# Reading a minibinder's interface with a GOLD domain

The surface this binder covers is made of exposed beta strands near the two ends of the target's sequence, along with neighboring loops. The target is the GOLD domain of endoplasmic reticulum vesicle protein 25 from Candida glabrata, and its partner is a 68-residue minibinder.

Target sequence: QMCIRDFVSEGELVVINIDTDGSLNDGNVLNLYVHDSNGNEYRRLKNFVGEQRIAFTAPATTSFDVCFENTLDSNRGNRNAKRAIELDIES

Starting binder: DEEKEIEIIIGGNVLSVQVFPSPTNLNRLRVKAVIAPEDPGDTTTIRLRIRRREEDGEVFSTLEFEKN

In silico complex, binder last:
């Protein structure tokens, strides 16, 4: 898993742009989670590819994590599987 | 001279990470990464201190890395 941990002030808008390579059902299952240090989950994307744009307004001044996980598709195992990710976080 | 600190938590399945801070906006960060399917392994935390600087009329960012 990879996480980017950053900080945000209450009321600020965080915009996250994502672009990935690959296609669905190619052996990669890429998921995204955005949560704060208090356990609140702000956004979730499951099994996605390509361009994504998500955003949230911070409900409190807090640190937050933007996390990516790539889980192996058990029916399509591929030792050379990988996902290239481009991420742009702005607040 | 403004400064921002972020952390990158890197699991064993992260094959590469490149970080591109914005020279004009400390609150904008671009990252390029390559991630393999999850494989058990240790995580590493890298702290990045991003400092906006101005010298001779030019504005640029510098990065400082700290590994835990």

All structures and binding effects here are computed, not measured. Each mutant is built on and compared with the working design, the best so far. Target residues are labelled as such; all others are the binder's.

## 1. Lys4Asn, Asn25Arg, Ile35Gln

Lys4 forms a salt bridge with target Asp6, Asn25 hydrogen-bonds to target Glu90, and Ile35, on strand 3, rests against target Met2 and Ile85. Are these substitutions neutral for binding?

Prediction: No, they are highly detrimental. No reliable pose emerges, so contacts cannot explain the loss.

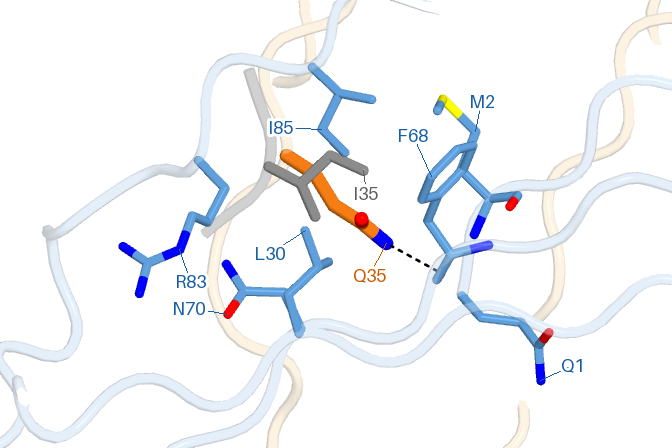
Ile35Gln near target Met2, Phe68 and Ile85, with the old side chain gray, the new orange and target residues blue. Each close-up shows one of several predicted models, with close polar atoms joined by dashes; the text goes by what most predictions agree on, which may be fewer bonds.

## 2. Phe20Pro, Asn25Ser, Ile35Met

Phe20, on strand 2, has no lasting target contact; Asn25 and Ile35 sit as before. Is this mutant bad news for binding?

Prediction: Yes, binding suffers slightly. Met35 reaches target Phe68, but Ser25 loses the bond to target Glu90, and proline may distort its strand.

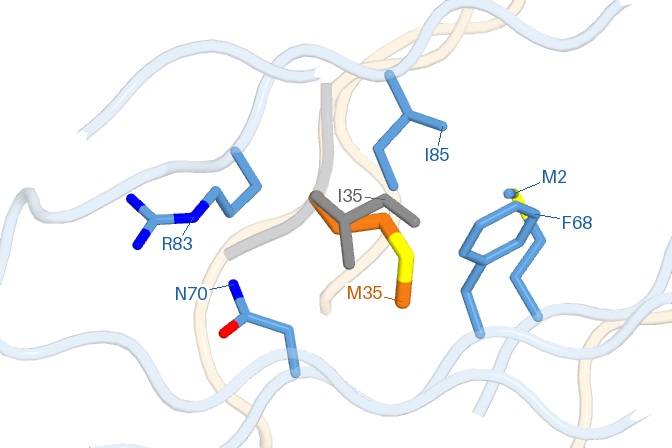
Ile35Met near target Met2, Phe68 and Ile85.

## 3. Ile10Leu, Ile35Leu

Ile10, on strand 1, grazes target Gln1, while Ile35 meets target Met2 and Ile85. Do two leucines make the binder stickier?

Prediction: Yes, stickier, and this becomes the working design. Leu10 settles against target Met2, and Leu35 against target Phe68 and Ile85. Leucine branches farther from the backbone, which may suit this hydrophobic patch at either position.

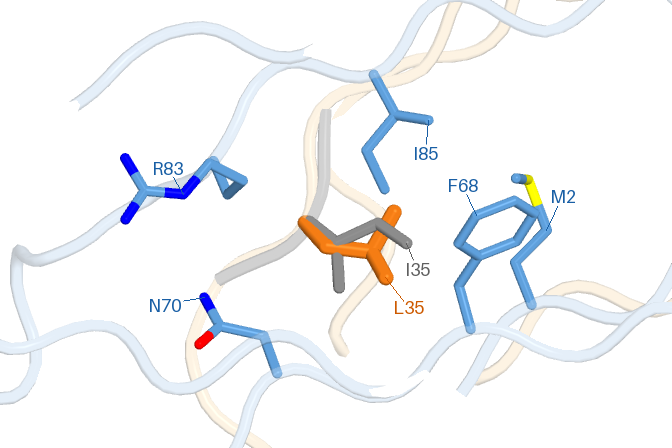
Ile35Leu near target Met2, Phe68 and Ile85.

## 4. Ile6Thr, Lys32Val, Glu38Pro

Ile6 lies against target Asp6 and Lys32 against target Glu86; loop residue Glu38 hydrogen-bonds to target Gln1 and Asn70. What happens to binding?

Prediction: It likely goes up, and all three substitutions carry forward. Thr6 adds a hydrogen bond to target Asp6, and Arg30 pairs with target Glu86, while Val32 and Pro38 only brush the surface. A hydroxyl plausibly suits the acidic neighbor, though its effect is not isolated.

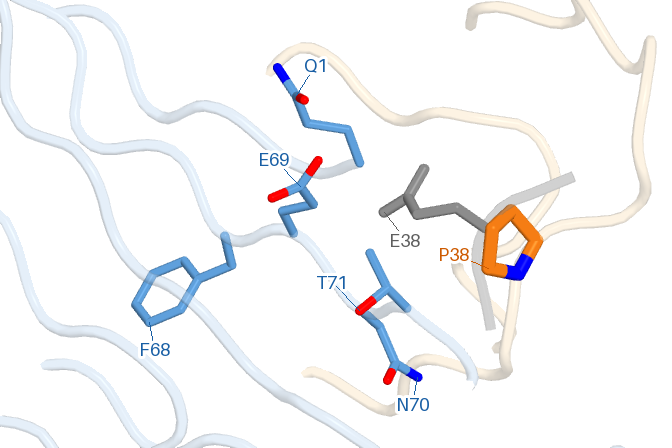
Glu38Pro near target Gln1, Glu69 and Asn70.

## 5. Arg30Lys, Val32Lys

On strand 3, Arg30 forms a salt bridge with target Glu86, which Val32 skims. What happens to affinity with lysine at both positions?

Prediction: Affinity holds about steady, and the working design stays. Both lysines pair with target Glu86; sharing one carboxylate may add little.

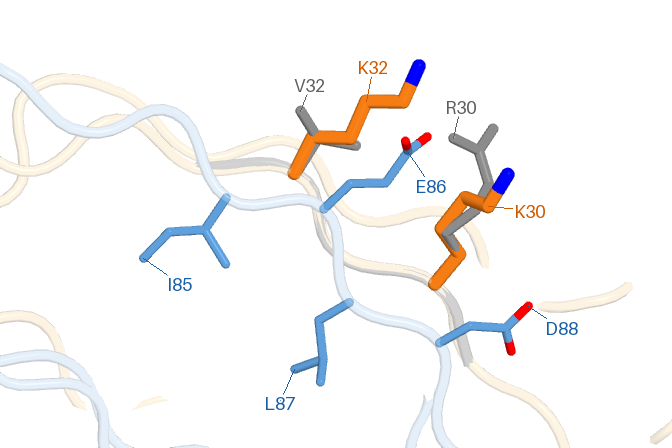
Arg30Lys and Val32Lys near target Glu86 and Asp88.

## 6. Glu7Asp, Arg30Lys, Pro38Glu

Glu7 and Arg30 form salt bridges with target Arg5 and Glu86 respectively, and Pro38 grazes target Asn70. Does this mutant make the association less stable?

Prediction: Yes, far less stable. Lys30 keeps its bridge and Glu38 regains hydrogen bonds, but the shorter Asp7 holds target Arg5 only through the backbone, and Thr6 loses its hydrogen bond. These shifts may contribute without establishing a cause.

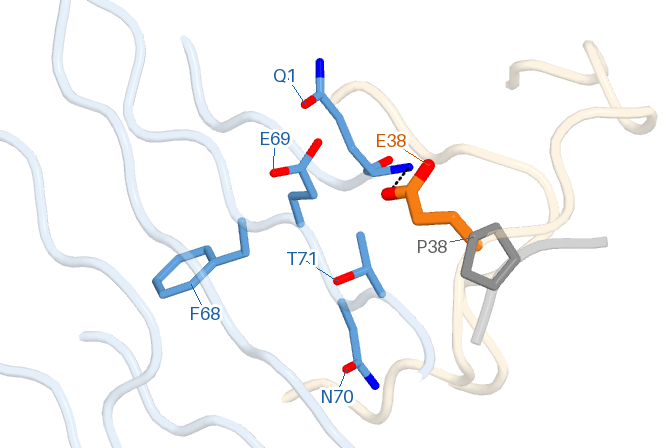
Pro38Glu near target Gln1, Glu69 and Asn70.

## 7. Lys4Asn, Leu29Arg, Val34Trp

Lys4 now hydrogen-bonds to target Ser91, Leu29 pairs backbones with target Ile89, and Val34 touches target Lys82. Is this combination neutral?

Prediction: No, it is strongly detrimental. Arg29 gains a salt bridge to target Asp6 and Trp34 reaches target Ala84, but Asn4 loses contact. That loss, or the cost of accommodating larger side chains, may outweigh the gains.

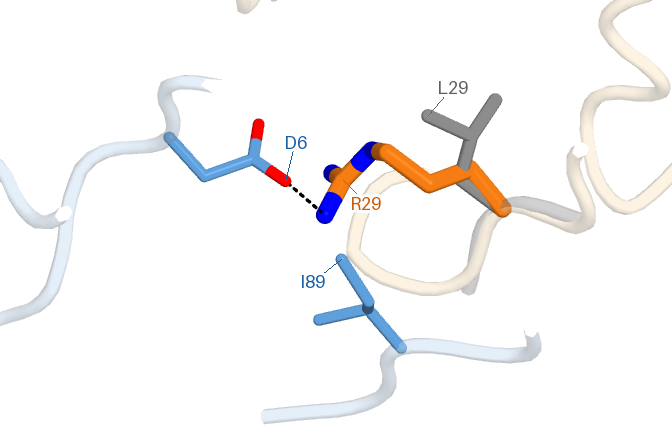
Leu29Arg near target Asp6 and Ile89.

## 8. Thr6Ile, Pro38Glu

Thr6 hydrogen-bonds to target Asp6, while Pro38 makes only glancing contact. Is restoring the starting residues bad news?

Prediction: Yes, binding suffers. Glu38 bonds to target Gln1 and Asn70, but Ile6 merely rests against target Asp6. The missing hydroxyl is a plausible cause.

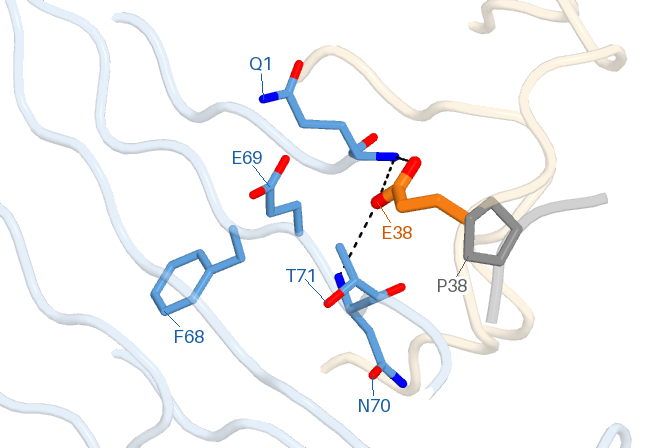
Pro38Glu beside target Gln1, Glu69 and Asn70.

## 9. Glu7Asp, Arg51Pro

Glu7 pairs with target Arg5; Arg51, on strand 4, has no persistent target contact. Does this pair make the binder stickier?

Prediction: No, less sticky. Asp7 gives up the salt bridge, and Pro51 stays off the target. Lacking a backbone NH, proline may weaken the binder's own sheet.

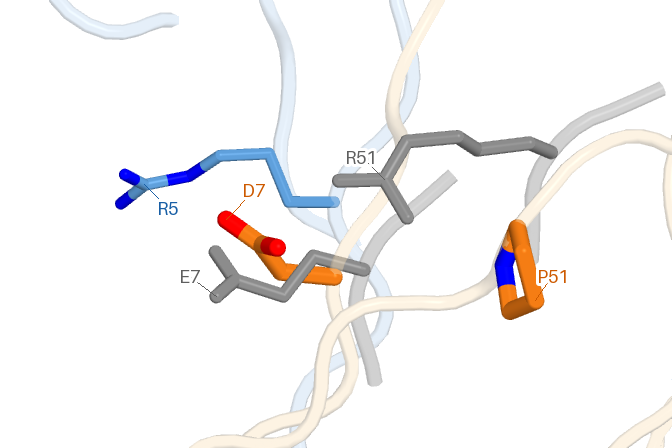
Glu7Asp and Arg51Pro, with target Arg5.

## 10. Ile9Arg, Val31Ile, Leu35Tyr

Ile9 touches target Cys3, Val31 target Leu87, and Leu35 target Met2, Asn70 and Ile85. What happens to binding when all three grow?

Prediction: It likely goes down. Ile31 reaches target Ile4 and Tyr35 adds hydrogen bonds to the target backbone, but Arg9 lands near target Arg5. Charge repulsion or crowding around tyrosine could be responsible.

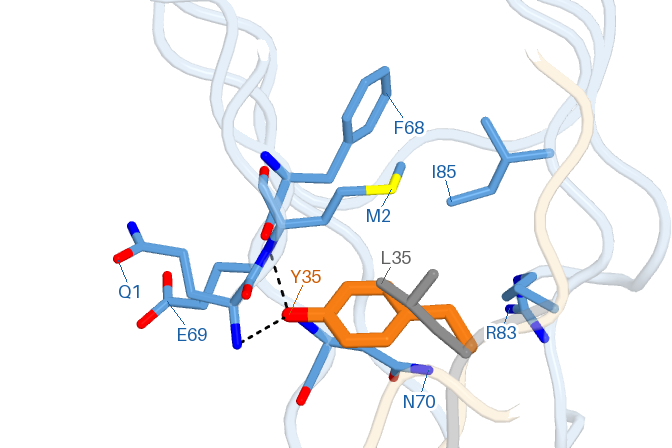
Leu35Tyr near target Gln1, Met2, Phe68 and Asn70.

## 11. Thr6Ile, Leu10Ile, Ser61Ile

Thr6 bonds to target Asp6, Leu10 leans on target Met2, and Ser61 lies outside the interface on strand 5. What happens to affinity with three isoleucines?

Prediction: Affinity falls sharply. Ile10 still meets target Met2, but position 6 loses its hydrogen bond and Ile8 leaves target Ile4. Strand 1 may fit less well, though an indirect effect of Ile61 is also possible.

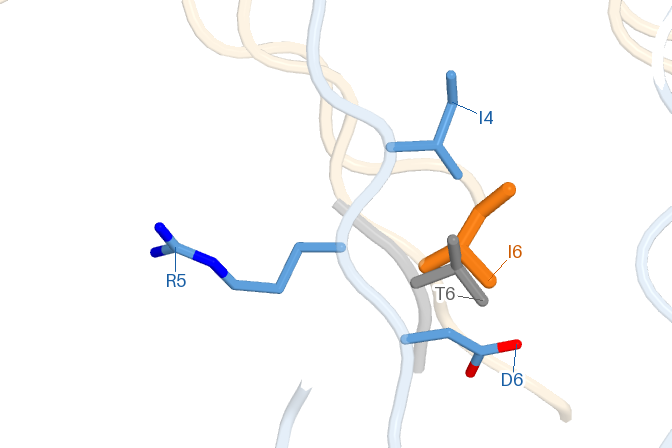
Thr6Ile near target Ile4, Arg5 and Asp6.

## 12. Leu35Met, Arg52Leu, Ser61Val

Leu35 occupies the hydrophobic patch, Arg52 skims target Asp6, and Ser61 has no regular target partner. Does replacing them destabilize the association?

Prediction: No, stability is about the same, and the working design stays. Met35 adds contact with target Gln1 and Phe68, while Leu52 and Val61 sit outside the interface. Flexible methionine seems an acceptable stand-in for leucine.

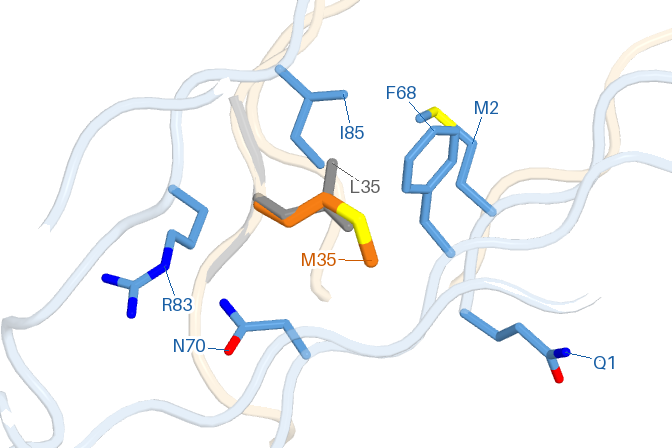
Leu35Met near target Met2, Phe68 and Ile85.

## 13. Glu7Asp, Val19Ala, Pro38Glu

Glu7 pairs with target Arg5, Val19 on strand 2 has no lasting target contact, and Pro38 brushes target Asn70 and Arg79. Is this set neutral for binding?

Prediction: No, it is beneficial, and it becomes the working design. Asp7 loses the salt bridge, while Glu38 hydrogen-bonds to target Gln1, Asn70 and Arg79. Mutant 6 shares both substitutions yet fares badly, so having Ala19, keeping Arg30, or both appears to matter. The contacts do not settle which.

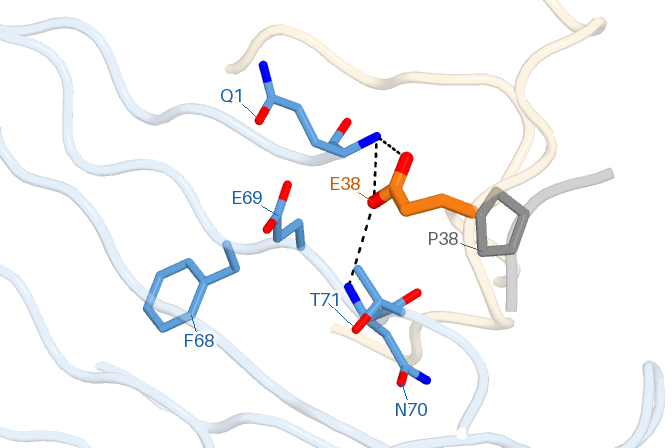
Pro38Glu with target Gln1, Glu69 and Asn70.

## 14. Phe20Ile, Asn25Asp, Leu26Pro

Of these three, only loop residue Asn25 consistently engages the target, through a hydrogen bond to target Glu90. Is this mutant bad news?

Prediction: No, it is roughly neutral and is not carried forward. Asp25 loses the bond, but Arg28 gains a salt bridge to target Glu90, perhaps compensating.

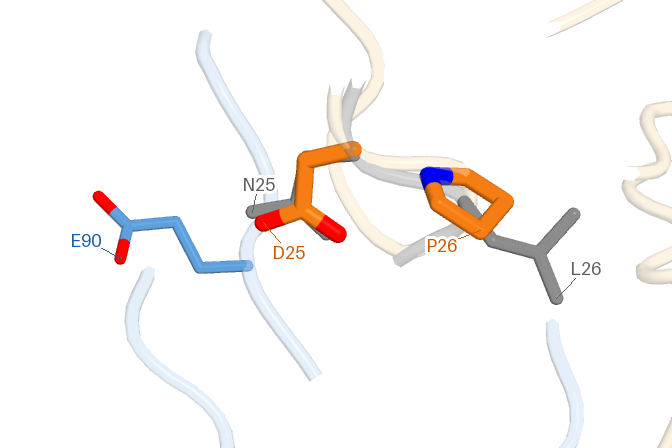
Asn25Asp and Leu26Pro, with target Glu90.

## What this target wants

Mutant 13 is the best overall, predicted to bind far better than the start. It carries Ile6Thr, Glu7Asp, Ile10Leu, Val19Ala, Lys32Val and Ile35Leu, with position 38 back to glutamate.

Final binder: DEEKETDIILGGNVLSVQAFPSPTNLNRLRVVAVLAPEDPGDTTTIRLRIRRREEDGEVFSTLEFEKN

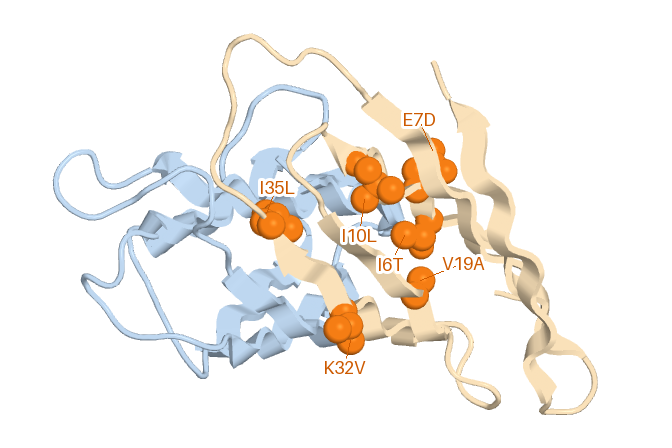
The final complex, with the target pale blue, the binder pale orange and side chains that differ from the start as orange spheres.

Backbone pairing carries the modelled interface: binder positions 7, 9 and 11 follow target Arg5, Cys3 and Gln1, while 29, 31, 33 and 35 follow target Ile89, Leu87, Ile85 and Arg83.

On that frame, the predictions favor leucine at 10 against target Met2, leucine or methionine at 35 near target Phe68 and Ile85, threonine at 6 beside target Asp6, and a positive side chain at 30 facing target Glu86. Asp7 and Glu38 depend on context, appearing in both better and worse mutants.

The predictions lean against proline within strands, positive charge beside target Arg5, glutamine or tyrosine at 35, asparagine at 4, and added bulk at 29 and 34. Each appears only alongside other substitutions, so these warnings are inferences. Extra contacts alone do not guarantee better predicted binding.